Interviewer: The target is a DUF4926 domain-containing protein from the Terrabacteria group, or possibly one domain of it.

Target sequence: MMAVREKSTDRQGRPLTPGARVRVLAEQGNPEASVVRVLDDYEVVTVQFEKPTKVERMYKTSEVEVV

Starting nanobody, numbered sequentially along the chain: EVQLVESGGGLVQPGGSLRLSCAASGRTSSIAIMAWFRQAPGQEREFVAGILWSEGGTLYADSVRGRFTNSRDNSKNTLYLQMNSLRAEDTAVYYCAARVRGRGGSAVSGNYYRYWGQGTLVTVSS

The two are predicted to dock like this:
């Protein structure tokens, strides 16, 4: 029996969706980024930072917080 | 079938650097995530760093973020772990692991990784 994966949530239990703004707790200064992809199967989220340059990075869903 | 072969382990002083390699062969197109795990004596195996094999996104454990860099060379099907600013606490056997597409589960849990290398020992000591 395959497990049904629940919708991914941030550190505080808030739903994570593409386009949402998040604070990245795993990075110094808790910079803000936009969610690009939520990989529910792996409990990770890809975000895009705008500054100093556009860059995508991946974090555990527990390492971000919806703003 | 996927085969994984690690290399690059050794003895290094605190503050030093080391680069691990993991060569993947076989049905590498089935790989969803490649990762490094490590196990120190008397400790449970722990996630170190992972990479989405096709997309390139990288995930790091808190204890190594900023010091270790995961990267890949797709032309050689090889995963690298650049380890800088090494500490005694980084001493462990480092394992390369691969997870195939299909069954879901946390990217940091070793239970979902089907293929494992033999391990390479990293010792950080004066």
């Amino acid at each position: 029996m395959m497990a049904v994966r629940e919708k991914s949530t941030d550190r505080q239990g808030r739903p994570l969706t593409p386009g949402a703004r998040v604070r990245v707790l795993a990075e110094q200064g808790n910079p803000e980024a936009s969610v690009v992809r939520v990989l529910d199967d792996y409990e990770v989220v890809t975000v895009q930072f705008e500054k100093p340059t556009k860059v995508e990075r991946m974090y555990k869903t527990s390492e971000v917080e919806v703003v | 079938e996927v085969q994984l072969v690690e290399s690059g382990g050794g003895l290094v002083q605190p503050g030093g650097s080391l680069r691990l390699s993991c060569a993947a062969s076989g049905r590498t197109s089935s790989i969803a995530i490649m990762a490094w795990f490590r196990q120190a004596p008397g400790q449970e195996r722990e996630f170190v760093a992972g990479i989405l094999w096709s997309e390139g996104g990288t995930l790091y454990a808190d204890s190594v973020r900023g010091r270790f860099t995961n990267s890949r060379d797709n032309s050689k099907n090889t995963l690298y772990l650049q380890m800088n600013s090494l500490r005694a606490e980084d001493t462990a056997v480092y394992y390369c692991a691969a997870r195939v597409r299909g069954r879901g589960g946390s990217a940091v849990s070793g239970n979902y990784y089907r293929y494992w290398g033999q391990g390479t020992l990293v010792t950080v000591s004066s």

Every structure and binding outcome here comes from computation, and none from measurement.

In the first trial, which way does predicted affinity move with the binder replacements A32I and G57S?

Designer: Nowhere; it stays about level. A32 in CDR1 only grazes the target's Y42, and isoleucine reaches far enough to pack against it. In CDR2, serine likewise turns a glancing contact with the target's M58 into a closer one. The extra packing brings no net gain, so the starting design stays.

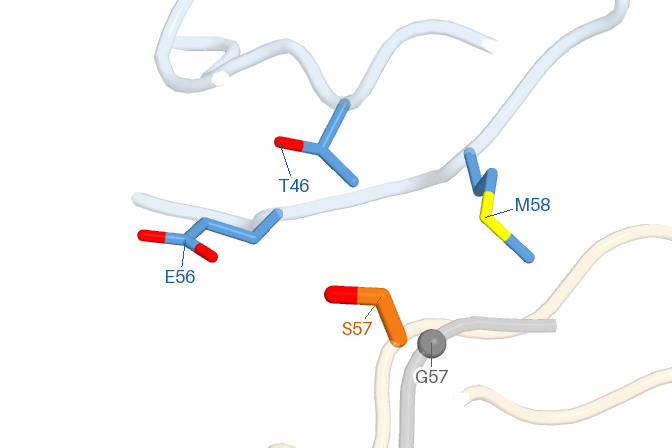
G57S near the target's T46, E56 and M58, with the old side chain in gray, the new one in orange and target residues in blue. Dashes in these pictures mark polar contacts in a single prediction; the text goes by what most predictions agree on, which may be fewer bonds.

Interviewer: Are G104K and A107D together predicted to weaken binding?

Designer: Yes, severely. Both lie in CDR3, where G104 brushes the target's R5 and D41, and A107 makes a backbone-to-backbone hydrogen bond with the target's Y42. With the replacements, the binder has no reliable modelled position on the target. An aspartate may be unwelcome beside this acidic loop, but the paired change leaves the cause open.

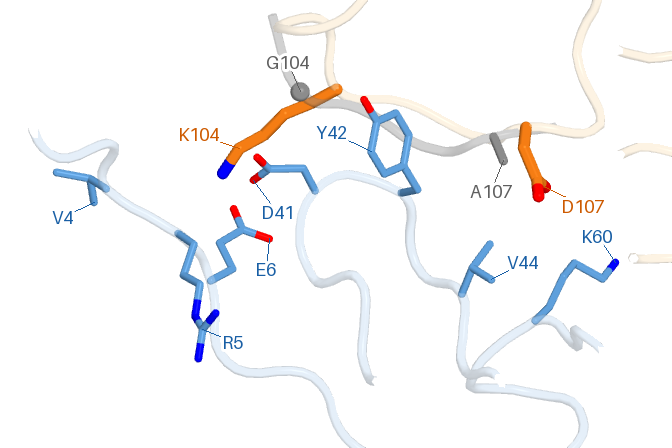
G104K and A107D, with target residues including R5, E6, D41 and Y42.

Interviewer: Is A32P likely to make the binder stickier toward the target?

Designer: No, predicted binding is essentially unchanged. Proline's ring rests against the target's Y42, which alanine hardly reaches. As in the isoleucine trial, more contact from this position brings no evident benefit, and alanine stays.

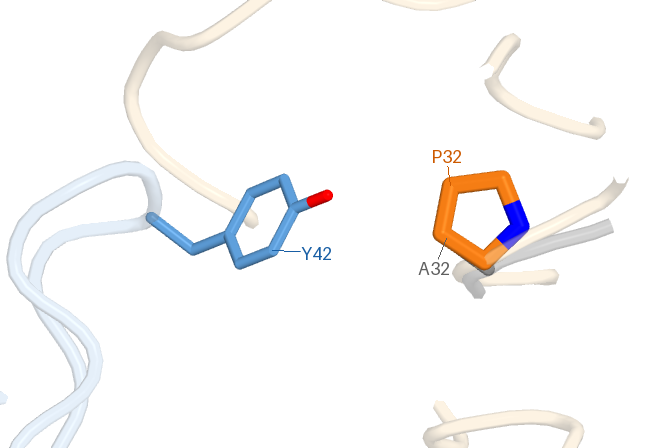
A32P beside the target's Y42.

Interviewer: Characterise the predicted binding outcome of T58G.

Designer: Improved binding, and this becomes the best design so far. The binder's position 58, in CDR2, has only slight contact with the target's M58 before and after, so the contacts don't explain the gain. Glycine allows backbone angles that threonine disfavors, which might help CDR2 settle against the target's strand.

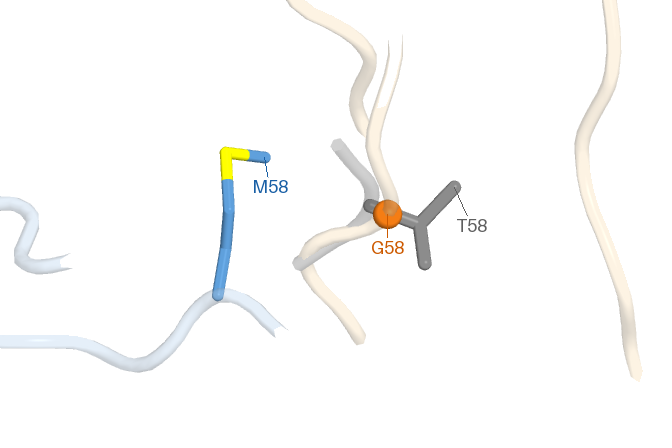
T58G beside the target's M58.

Interviewer: With G58 carried forward, where does L59R take the predicted affinity?

Designer: Steeply downward. The binder's L59, in CDR2, lies against the target's strand residues M58, Y59 and K60, and with arginine no convincing complex emerges. Leucine presumably suits the greasy parts of those side chains, whereas arginine brings a long, positively charged group close to a lysine.

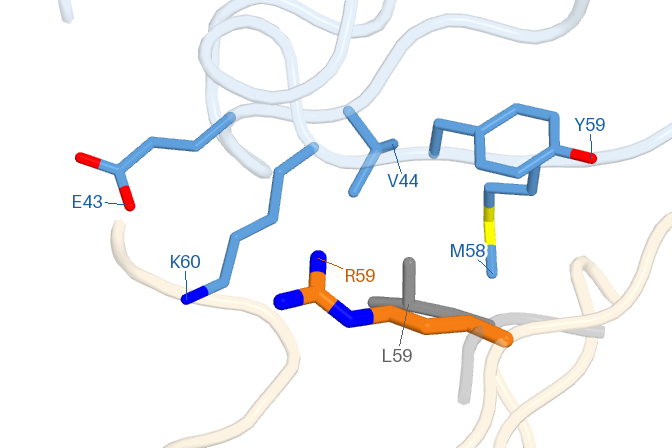
L59R with the target's E43, V44, M58, Y59 and K60.

Interviewer: Does I33L weaken binding in the prediction?

Designer: No, binding looks unaffected. Both residues pack against the target's Y42 from CDR1. They share their size and hydrophobic character, and the tyrosine seems indifferent to where the side chain branches. The best design so far keeps isoleucine.

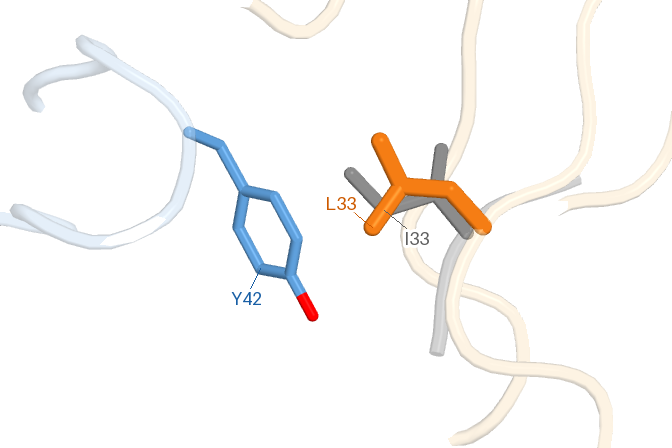
I33L beside the target's Y42.

Interviewer: Would L59Y be expected to make the binder stickier?

Designer: No, likely far less sticky. Leucine's fit against the target's M58, Y59 and K60 gives way to an uncertain placement of the whole binder. Tyrosine is uncharged, so charge alone cannot account for both results at this position. Both replacements are larger and more polar than leucine, which suggests a snug hydrophobic site.

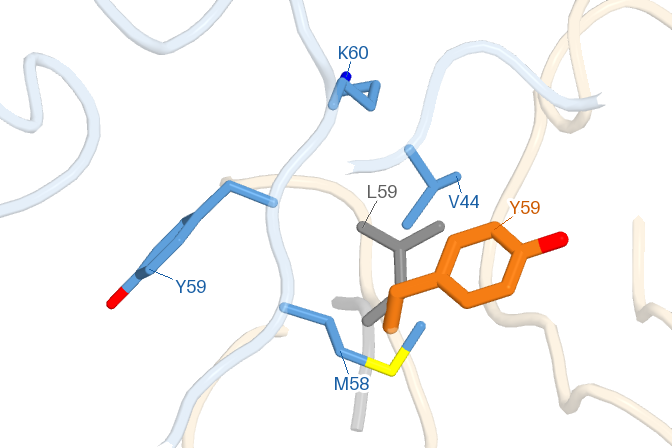
L59Y with the target's V44, M58, Y59 and K60.

Interviewer: How would you characterise the modelled outcome of G104R?

Designer: Improved binding, so R104 joins G58 in the best design so far. Glycine barely reaches the target's R5 and D41. Arginine lies along the target's R5, E6 and D41, and hydrogen bonds to the backbones of E6 and D40. Its length and multiple hydrogen bond donors seem to outweigh the nearby positive charge of R5. The earlier lysine came with A107D, so it offers no clean comparison.

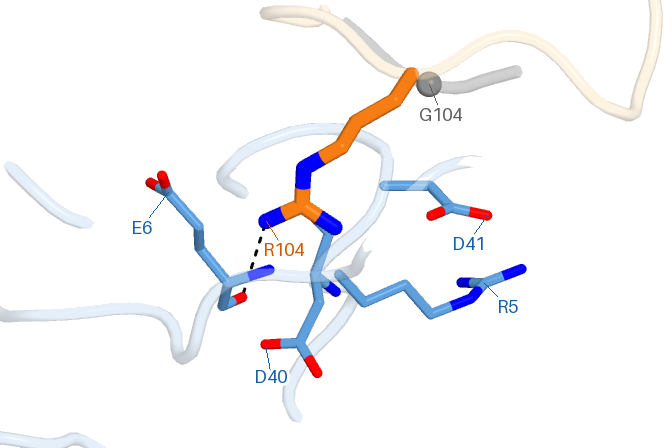
G104R with the target's R5, E6, D40 and D41.

Interviewer: Which direction does computed affinity move with G105Y?

Designer: Sharply downward. This CDR3 position keeps its backbone-to-backbone hydrogen bond with the target's D41, and the binder's E55 even gains packing and a salt bridge with the target's R37. Those contacts don't explain the drop. Possibly the loop needs glycine's flexibility or small size here.

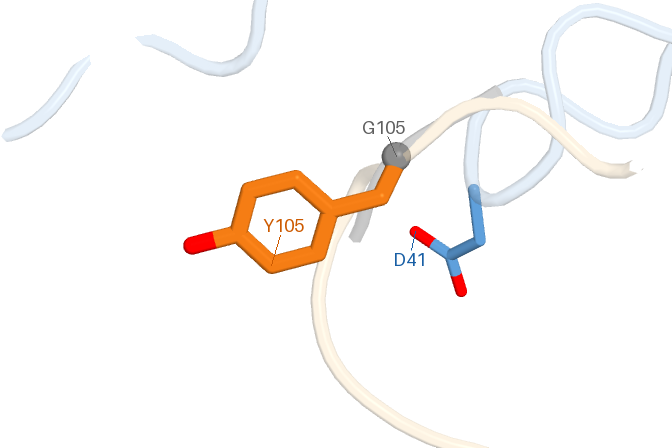
G105Y beside the target's D41.

Interviewer: Is R99W predicted to weaken binding?

Designer: Yes, it is. Arginine at this CDR3 position packs against the target's Y42, and so does tryptophan, so there is no obvious lost contact. I would infer that a long, flexible, positive side chain suits a tyrosine flanked by acidic residues better than a rigid, neutral ring does.

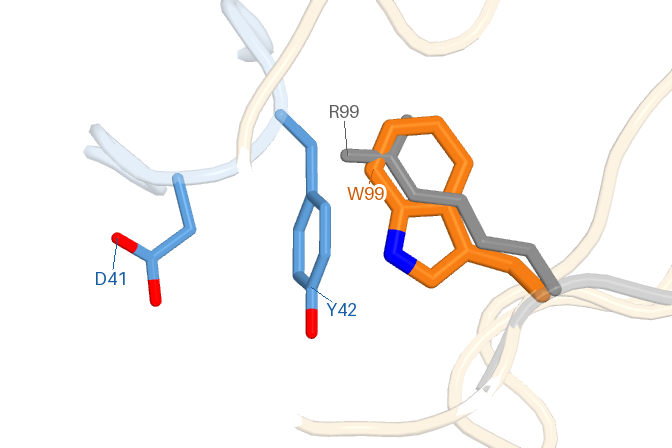
R99W with the target's D41 and Y42.

Interviewer: Is I33T likely to give a stickier binder?

Designer: No, it is predicted to be much less sticky. Isoleucine sits firmly against the target's Y42, while the smaller, polar threonine hardly reaches it. The binder's L52 picks up contact with Y42, and its E55 packs and forms a salt bridge with the target's R37, without making up the loss. Since leucine is tolerated, position 33 appears to need enough hydrophobic bulk to meet the ring.

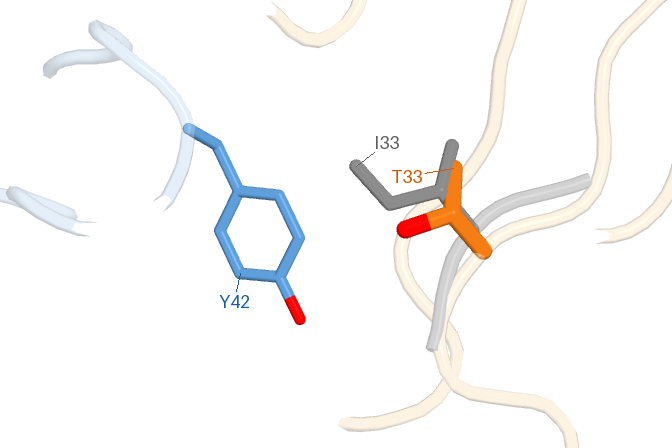
I33T beside the target's Y42.

Interviewer: Characterise the expected outcome of G57V together with R101P.

Designer: Improved binding, and both enter the best design so far. In CDR2, V57 packs against the target's E56, R57 and M58, where glycine only skimmed M58. In CDR3, R101 has no lasting target contact, and proline lightly touches the target's Y42.

Elsewhere, the binder's G58 gains a backbone-to-backbone hydrogen bond with the target's M58, its E55 forms a salt bridge with the target's R37, and its R99 hydrogen bonds to the backbone of the target's D41. The binder's L59 gives up its packing on the target's K60. Valine favors an extended backbone and proline stiffens loops, so either could help, but their contributions can't be separated.

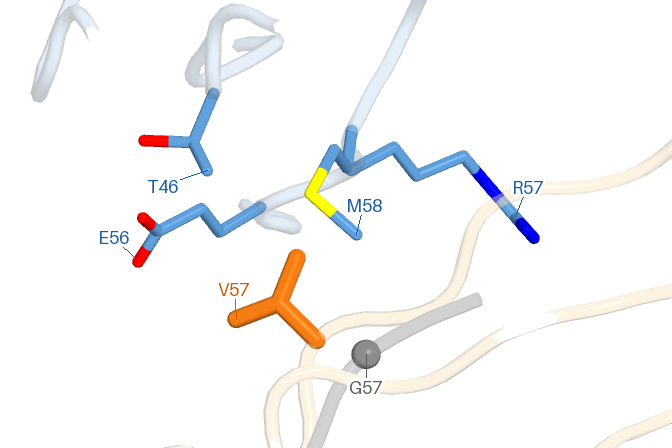
G57V with the target's T46, E56, R57 and M58.

Interviewer: From that design, which way does R103K shift the predicted affinity?

Designer: It stays about where it is. Either residue at this CDR3 position makes only marginal contact with the target's D41. The positive charge is preserved and little seems to depend on the side chain's shape, so R103 remains.

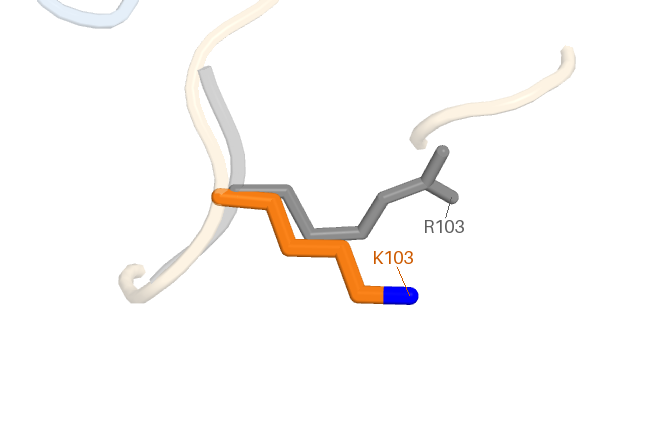
R103K, with no target residue close enough to be drawn.

Interviewer: Does R99N weaken the modelled binding?

Designer: Yes, greatly. Asparagine loses arginine's hydrogen bond to the backbone of the target's D41 and scarcely touches the target's Y42. The binder's R104 also loses its bond to the backbone of the target's E6, and a new hydrogen bond from the binder's V100 backbone to Y42 does not compensate. Together with the tryptophan result, this suggests that arginine's combination of reach, charge and hydrogen bonding matters here.

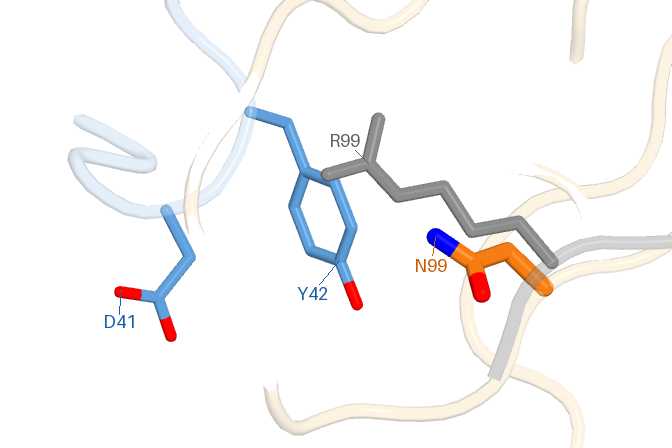
R99N with the target's D41 and Y42.

Interviewer: Is G102S expected to make the binder any stickier?

Designer: No, likely about the same. Glycine at this CDR3 position has no consistent target contact, and serine just brushes the target's D41. The binder's R104 gains packing and a salt bridge with the target's E43, but an added charge pair need not bring a net benefit. G102 stays.

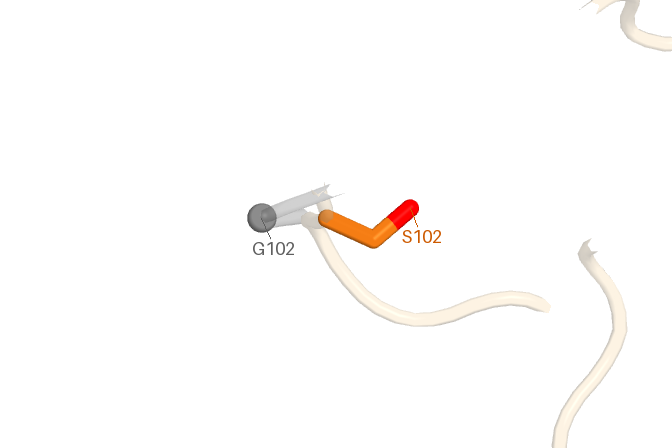
G102S, with no target residue near enough to be shown.

Interviewer: Characterise the computed outcome of E55D.

Designer: Essentially unchanged binding. Both acids form a salt bridge from CDR2 to the target's R37. The shorter aspartate also sits near the like charge of the target's E56, with no evident net cost. The pairing seems to tolerate either length, and E55 is kept.

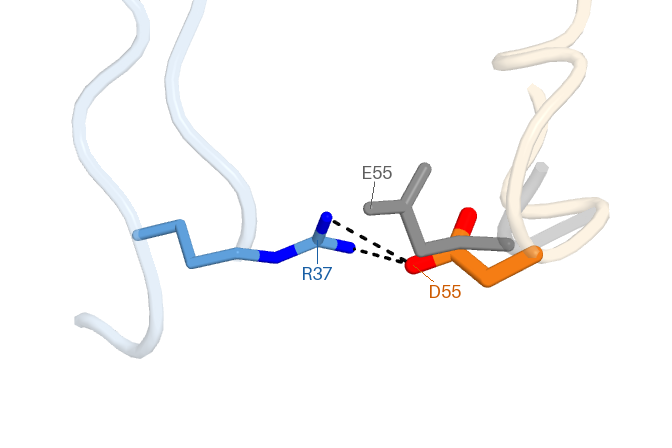
E55D beside the target's R37.

Interviewer: Where does predicted affinity go with G105R?

Designer: A long way down. The backbone hydrogen bond to the target's D41 survives, and the binder's R104 adds another. However, R104 stops packing on D41, the binder's R99 loses its bond to that residue's backbone, and the binder's G58 loses its bond to the target's M58. With two quite different large side chains faring badly, position 105 probably needs glycine's shape, however attractive a positive charge beside an aspartate looks.

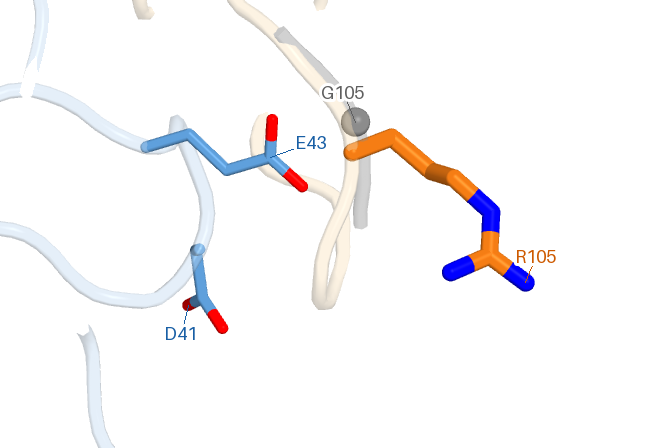
G105R with the target's D41 and E43.

Interviewer: Is L52F predicted to weaken binding?

Designer: Yes, it is. Leucine in CDR2 packs against the target's L39 and M58. Phenylalanine keeps both contacts and also reaches the target's Y42 and V44, so lost packing is not the explanation. The larger, rigid ring may crowd a patch that leucine already fits.

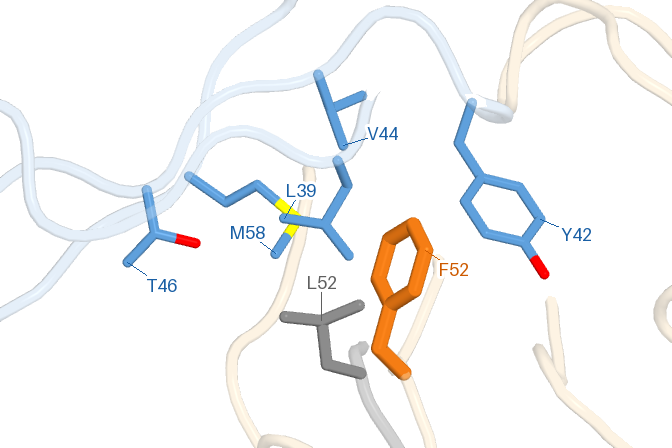
L52F with the target's L39, Y42, V44, T46 and M58.

Interviewer: Which design comes out best overall?

Designer: The one carrying G57V, T58G, R101P and G104R. Its predicted binding is far better than that of the starting design, with moderate confidence in the modelled interface.

Final sequence: EVQLVESGGGLVQPGGSLRLSCAASGRTSSIAIMAWFRQAPGQEREFVAGILWSEGVGLYADSVRGRFTNSRDNSKNTLYLQMNSLRAEDTAVYYCAARVPGRRGSAVSGNYYRYWGQGTLVTVSS

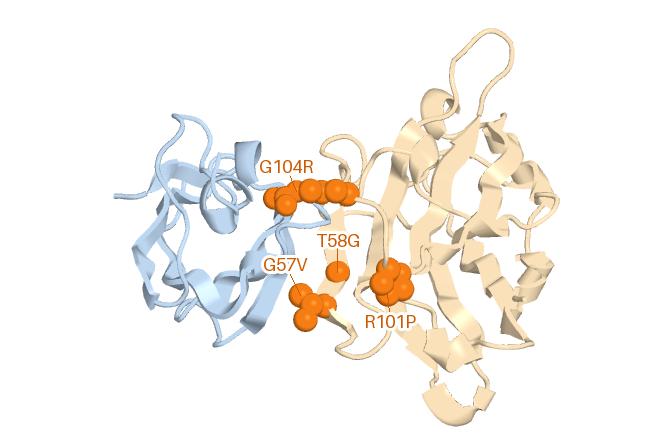
The whole final complex, with the target in pale blue, the binder in pale orange and the side chains that differ from the start as orange spheres.

Interviewer: What does this target want from a binder?

Designer: The predictions favor a close fit to two regions. At the target's loop from D40 to Y42, they favor isoleucine or leucine at binder position 33 against the tyrosine, and arginines at 99 and 104 that pack and hydrogen bond to the target's backbone. The binder's G105 and A107 add backbone-to-backbone bonds, and 105 does best as glycine.

Along the target's strands, they favor leucines at binder positions 52 and 59 around the target's M58, and glycine at binder position 58. Valine at 57 is favored in combination with proline at 101. Either acid at binder position 55 can pair with the target's R37. The binder's V108 also packs on the target's K60, and its framework R65 pairs with the target's E27 and E63, though neither position is varied.

The predictions disfavor larger side chains at binder positions 52, 59 and 105, a small polar one at 33, tryptophan or asparagine at 99, and the combination of K104 with D107. The changes at 32, 102 and 103 offer little. Extra contacts alone are a poor guide, since several designs gain them while predicted binding stays level or falls.